# Fitting a minibinder to a bacterial aldolase

Let's begin with the surface our binder covers: a largely helical patch of bacterial 2,4-dihydroxyhept-2-ene-1,7-dioic acid aldolase, where phenylalanines and histidines lie among arginines.

Here is the target: MPVSQARVPTAEASRYLKQLCRHWSHKFPVEESGDKGRVPFGEDRICTFEASPDALVMQVATPDPAGLTRLENVVSDHLLRFAFRENLGDITWSRAA

And here is our starting minibinder, 63 residues with three helices: DLSAEENALYDRLMDDVMERLRAAGYDPLSPDYLDEFDRAFPELYPEEGEIYLRIMRERRARQ

Computed backbone of the complex, before any changes:
Amino acid sequence: MPVSQARVPTAEASRYLKQLCRHWSHKFPVEESGDKGRVPFGEDRICTFEASPDALVMQVATPDPAGLTRLENVVSDHLLRFAFRENLGDITWSRAA
Amino acid sequence: DLSAEENALYDRLMDDVMERLRAAGYDPLSPDYLDEFDRAFPELYPEEGEIYLRIMRERRARQ
């Protein structure tokens, strides 16, 4: 399954992870444990988060490359709003070979 | 260096706006959801929402 990953430098990674997971848990079966989160938007549409003291690592997975781009944008756009008080800059996604 | 009290305030208000949009039937995976968020935040929370919009506009202007 195609996968894309972004590493976002921030000291607030745990706070953003919790906020994103809480936001989506009202509609999706979110799994949150410690510094990790998993958001299944559907069987074939998965987002994961991992928080460290210096970064939030985000991953999206779906079979369709156009769908992968849409997930990247949805996750980035939500993060940038929740994190508006901090200038995160551009979020760069990289696809695994 | 962000103020923990201000972070908690904005997190709480933004969560409330997001929940109201979900209750109104907006799809949280649609681009329209976040456009509606930007409209609704200053309508529900005028002072905090206008601060949010100013910051978001300033960041877009620097890109």

Every structure and binding outcome here is a computational estimate, and none has been measured. In each round, a script makes replacements in the best design so far, which we call the baseline.

## Helix 3 and the target's F84

Round 1 is M14→D + D15→S + R59→Y. In helix 1, M14 rests on target R81 and F84, and D15 pairs with target R22. In helix 3, R59 hydrogen-bonds to the target backbone at F84 and E86. The combination is expected to reduce affinity sharply. No reliable pose emerges, so we can only suspect that too much packing and polar bonding disappear together.

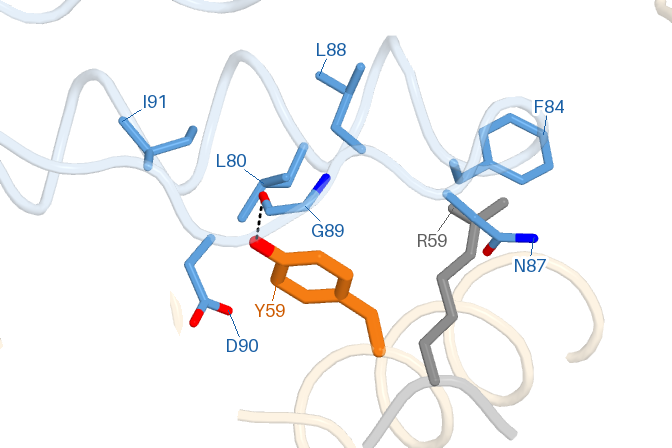
R59→Y near target F84, N87 and G89, with the old side chain gray, the new one orange and target residues blue. The close-ups each come from a single predicted structure, whose polar contacts are dashed; the text follows the consensus of the predictions, so the two can differ.

Round 2 tries N7→Q + D38→L + R59→F. Besides R59's backbone bonds, this involves N7 in helix 1, touching target R15 and R85, and D38 in helix 2, salt-bridged to target R81. We expect it to hurt badly. Again the binder cannot be placed with confidence, perhaps because leucine and phenylalanine side chains cannot form hydrogen bonds.

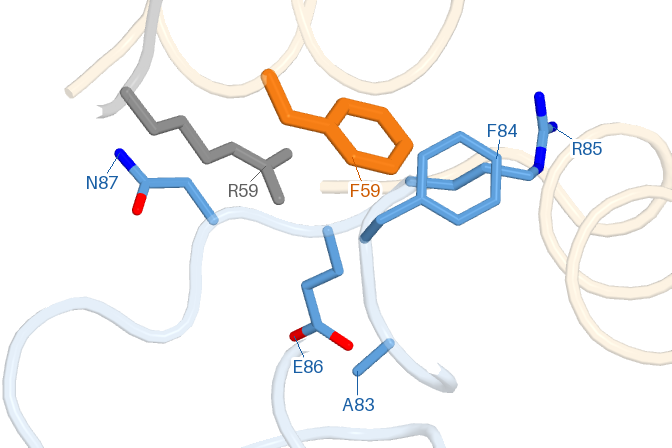
R59→F, laid onto the earlier pose, beside target F84, E86 and N87.

Round 3 pairs M56→L + R59→N in helix 3, where M56 lies against target R81 and F84, a turn from R59. This is expected to enhance affinity, and both replacements enter the baseline. L56 only grazes the target, while N59 keeps the bond to the F84 backbone and binder Q63 reaches target D90. A compact hydrogen-bond donor may let the binder's tail settle closer, though we cannot credit either replacement alone.

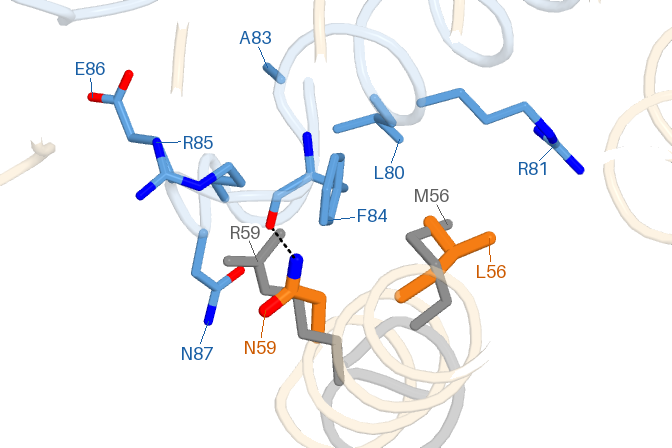
M56→L + R59→N facing target L80, R81, F84 and N87.

Round 4 is R60→D, reversing a positive charge in helix 3 near target R81. Expected affinity is essentially unchanged, so the baseline keeps R60. The aspartate finds no lasting partner, and the original repulsion probably costs little.

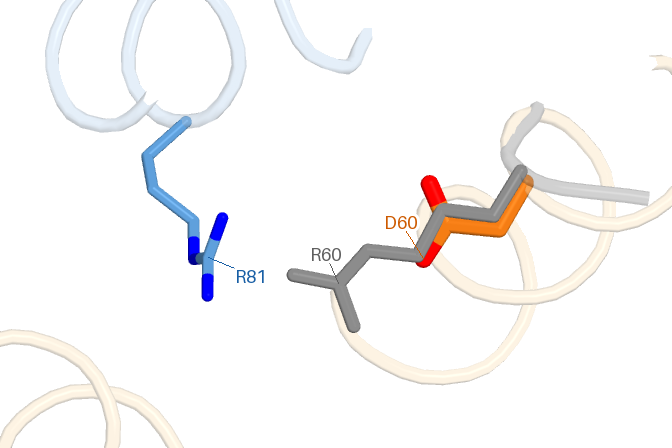
R60→D beside target R81.

Round 5 brings M18→L + N59→K. M18, in helix 1, sits on target H23 and F82, while N59 holds the target's F84 backbone and touches its N87. The pair is expected to hurt. L18 keeps the same partners and K59 adds backbone bonds, but binder Q63 leaves target D90. Extra hydrogen bonds apparently do not guarantee a gain.

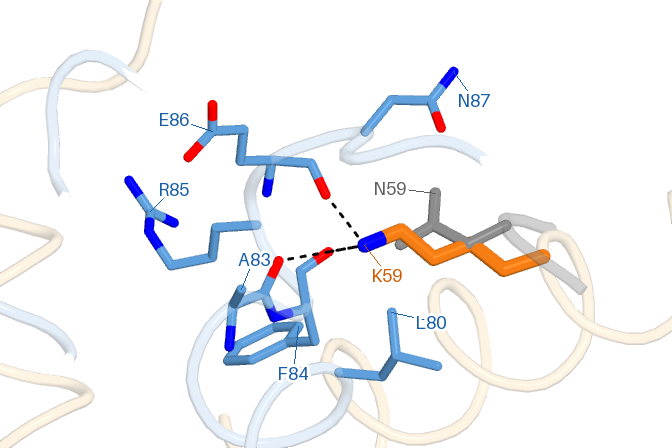
N59→K alongside target A83, F84 and E86.

## The binder's N-terminal end and the target's R85

Round 6 is Y10→F alone, removing the hydroxyl from a helix 1 ring that lies on target F84 and R85. This is expected to reduce affinity greatly. F10 touches only F84, and target R85 trades its salt bridge with binder E6 for one with binder D11. The hydroxyl probably helps position that arginine and the polar network around it.

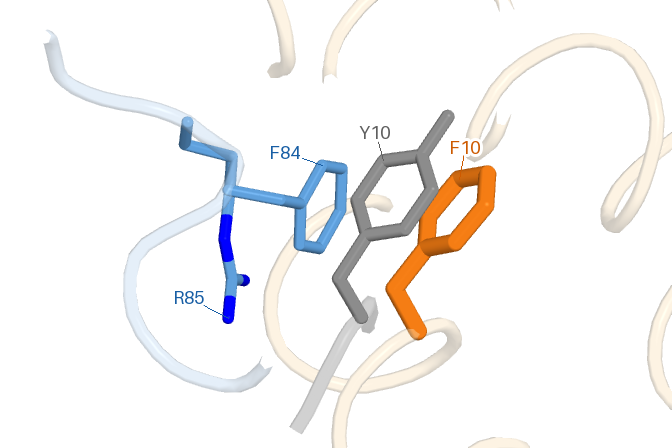
Y10→F against target F84 and R85.

Round 7 combines L2→F + L44→V + I55→K. Near the N-terminus, L2 touches target E12 and R85; L44 in helix 2 has no regular target partner; I55 in helix 3 meets target F84. Together they are expected to hurt. F2 and K55 both touch F84, but R85 again switches from binder E6 to D11 and leaves Y10. That rearrangement may be the cost.

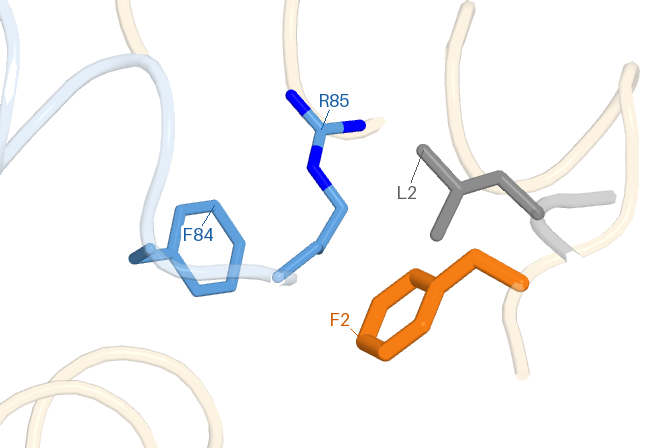
L2→F near target F84 and R85, with the old binder laid onto the new pose.

## The central patch and its polar rim

Round 8 is R22→I + L34→I + D38→T. Binder R22, in helix 1, leans on target H26. In helix 2, L34 fits against target D77, H78 and R81, and D38 pairs with that arginine. We expect this to hurt severely. I22 loses contact, I34 keeps its neighbors, and T38 offers R81 only a neutral hydrogen bond. Salt bridges to target K27 and R85 also vanish, so lost charge pairing is a plausible cause.

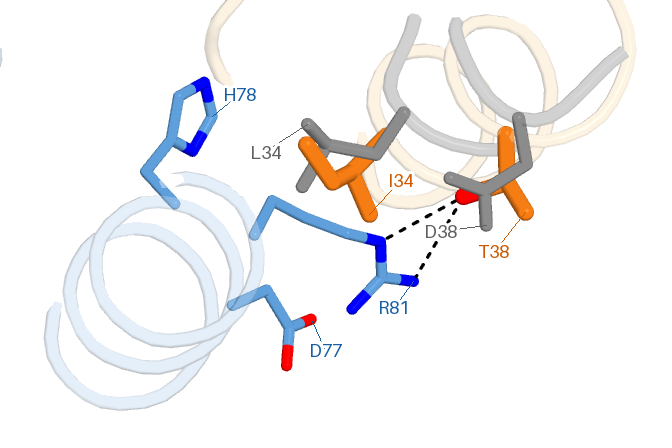
L34→I + D38→T opposite target D77, H78 and R81.

Round 9 takes D11→E + M14→K + D27→W. D11, in helix 1, bonds to target R15 and Q19; M14 nestles among target R81, F82 and F84; the loop residue D27 pairs with target K27. The set is expected to reduce affinity. E11 preserves its bonds, W27 swaps a salt bridge for packing, and K14 reaches the target's F82 backbone. A lysine's charge may sit poorly between phenylalanines and near an arginine.

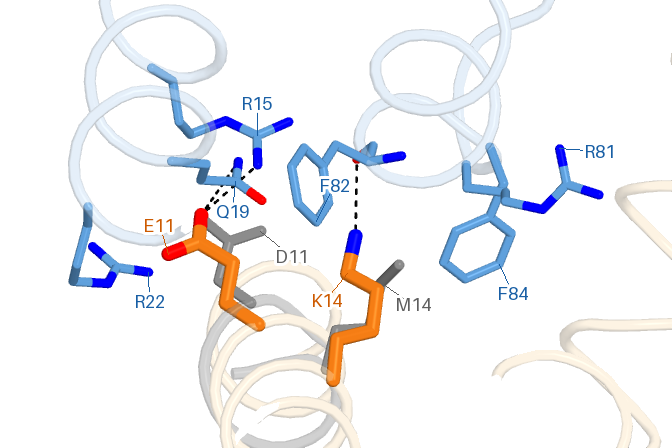
D11→E + M14→K with target R15, Q19, R81, F82 and F84.

Round 10 is D11→T + R22→Q + N59→Y, at the binder positions touching target R15 and Q19, H26, and F84 and N87, respectively. It is expected to hurt. Q22 finds the target backbone at H23, and Y59 at L88 and G89. However, the R15 salt bridge and the F84 backbone bond are gone, which may outweigh those gains.

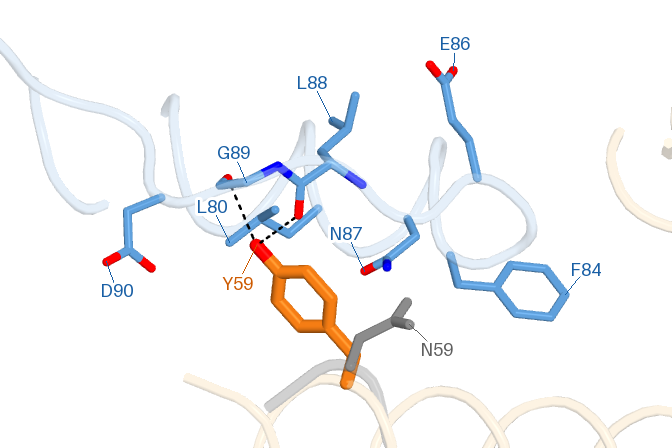
N59→Y among target L80, F84, L88 and G89.

In round 11 we have L34→E + Y52→W. L34 lies against target D77, H78 and R81, and Y52, in helix 3, against R81 and F84. These replacements are expected to reduce affinity substantially. W52 keeps its partners, while E34 bonds to H78 but brings a negative charge beside D77. That repulsion is the likeliest explanation, though it isn't tested alone.

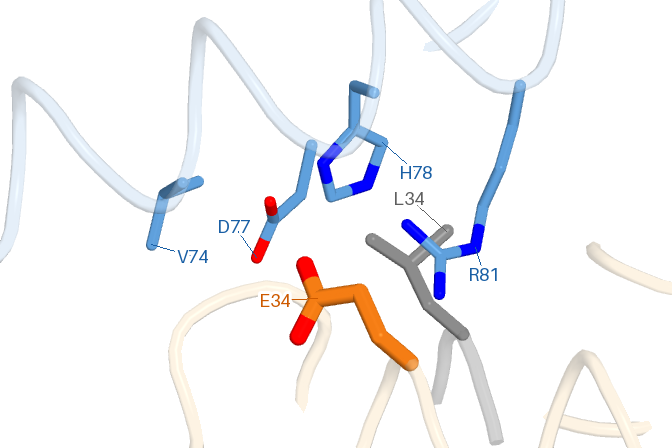
L34→E next to target D77, H78 and R81.

Round 12 tests M18→Y + L56→I. M18 contacts target H23 and F82, and L56 brushes target L80, R81 and F84. We expect the pair to hurt. Y18 keeps the same neighbors and I56 settles onto R81 and F84, so the contacts don't tell us why.

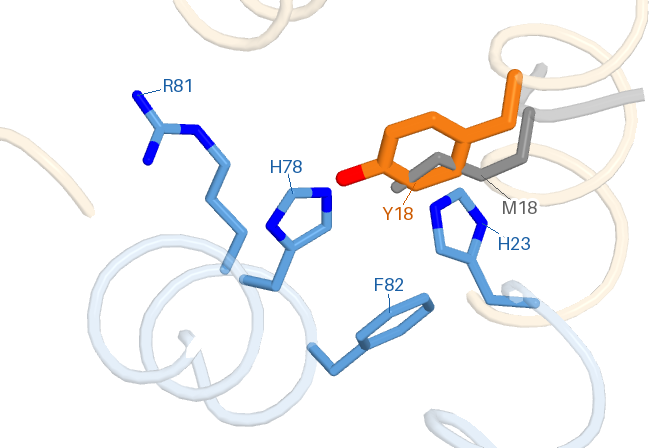
M18→Y near target H23, H78 and F82.

Round 13 makes a single replacement, M18→F, at that same spot on target H23 and F82. It is expected to help, and F18 joins the baseline. Its partners are unchanged, although binder D27 loses its bridge to target K27. A flat, nonpolar ring probably fits these target rings well. Tyrosine's hydroxyl might spoil that fit, or its companion replacement might explain round 12.

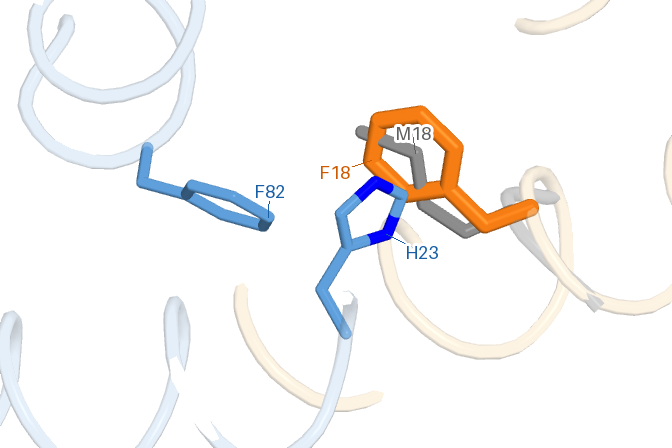
M18→F against target H23 and F82.

## Along helix 1

Round 14 is D11→S + F18→T, changing the aspartate bonded to target R15 and Q19 and the ring on target H23 and F82. This is expected to reduce affinity. S11 now bonds to target R22 and T18 to H23, but these small side chains seem unable to make up for the lost salt bridge and F82 packing.

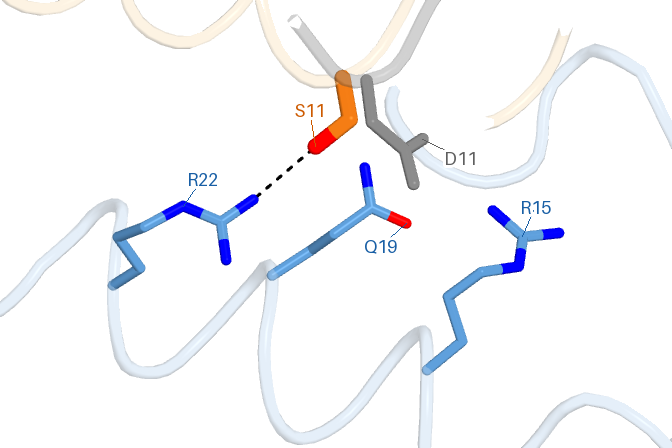
D11→S among target R15, Q19 and R22.

Round 15 joins D1→P + L2→F + Y10→F. D1 has no persistent contact, L2 touches target E12 and R85, and Y10 covers target F84 and R85. The trio is expected to hurt. P1 stays free, F2 keeps only R85, and F10 only F84. R85 switches partners as in round 6, again suggesting that the hydroxyl organizes this corner.

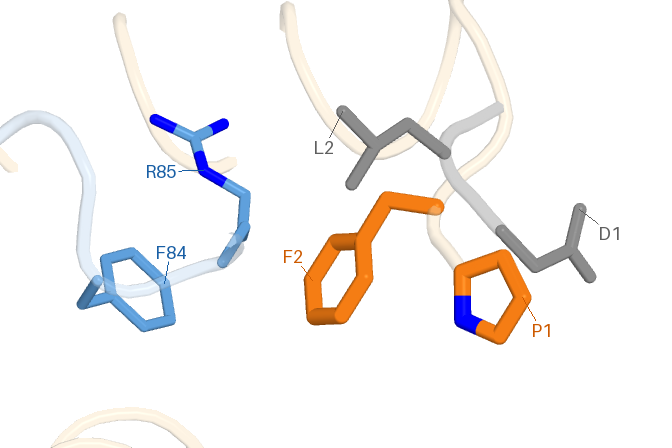
D1→P + L2→F near target F84 and R85, with the old binder laid onto the new pose.

Round 16 is E6→Q + M14→F + E19→A. E6 pairs with target R85, M14 lies among target R81, F82 and F84, and binder E19 has no stable target contact. We expect this to enhance affinity, and all three replacements carry forward. Q6 only skims R85, A19 remains free, and F14 keeps methionine's partners. Its ring plausibly fills the aromatic site better, while removing two acidic side chains may also contribute.

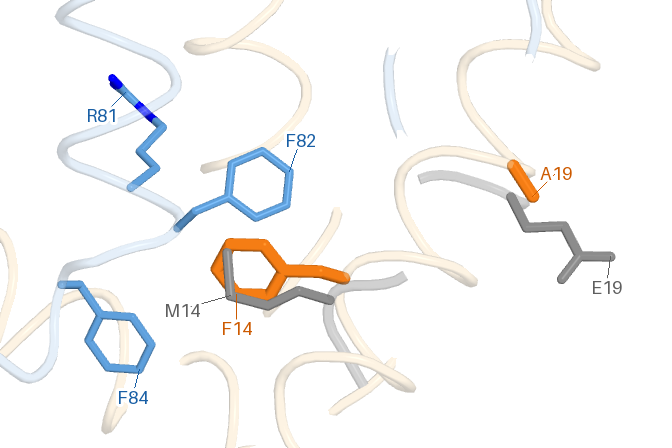
M14→F + E19→A with target R81, F82 and F84.

## The whole interface

Our best design therefore carries E6→Q + M14→F + M18→F + E19→A + M56→L + R59→N, which together are expected to enhance affinity greatly over the start. Its interface is predicted with confidence.

Here is its sequence: DLSAEQNALYDRLFDDVFARLRAAGYDPLSPDYLDEFDRAFPELYPEEGEIYLRILRENRARQ

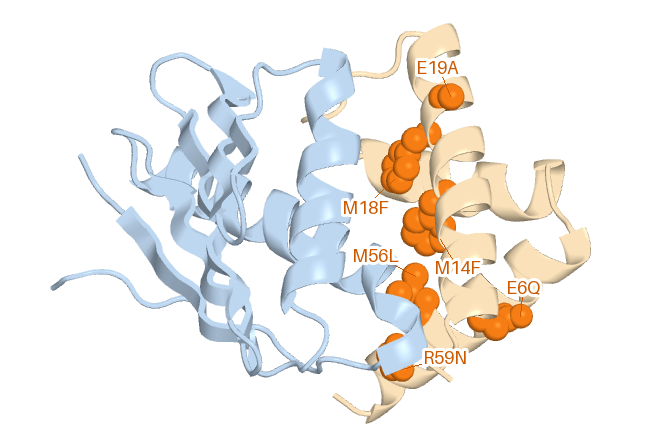
The final complex, with the target pale blue, the binder pale orange and side chains that differ from the start as orange spheres.

So what does this target want? The predictions favor nonpolar rings at binder positions 14 and 18, covering target H23, R81, F82 and F84, and a tyrosine at 10 beside target R85. The evidence is most direct at 10 and 18, where replacements are tested alone.

Around that center, they favor binder D11 and D38 opposite target R15 and R81, a nonpolar side chain at 34, and binder Y52 and I55 against target F84. They also favor leucine at 56 together with a compact hydrogen-bond donor at 59.

They argue against removing the hydroxyl at 10 and, judging from combined replacements, against charge at 14, an acid at 34, rings at 59, or giving up the salt bridges to target R15 and R81.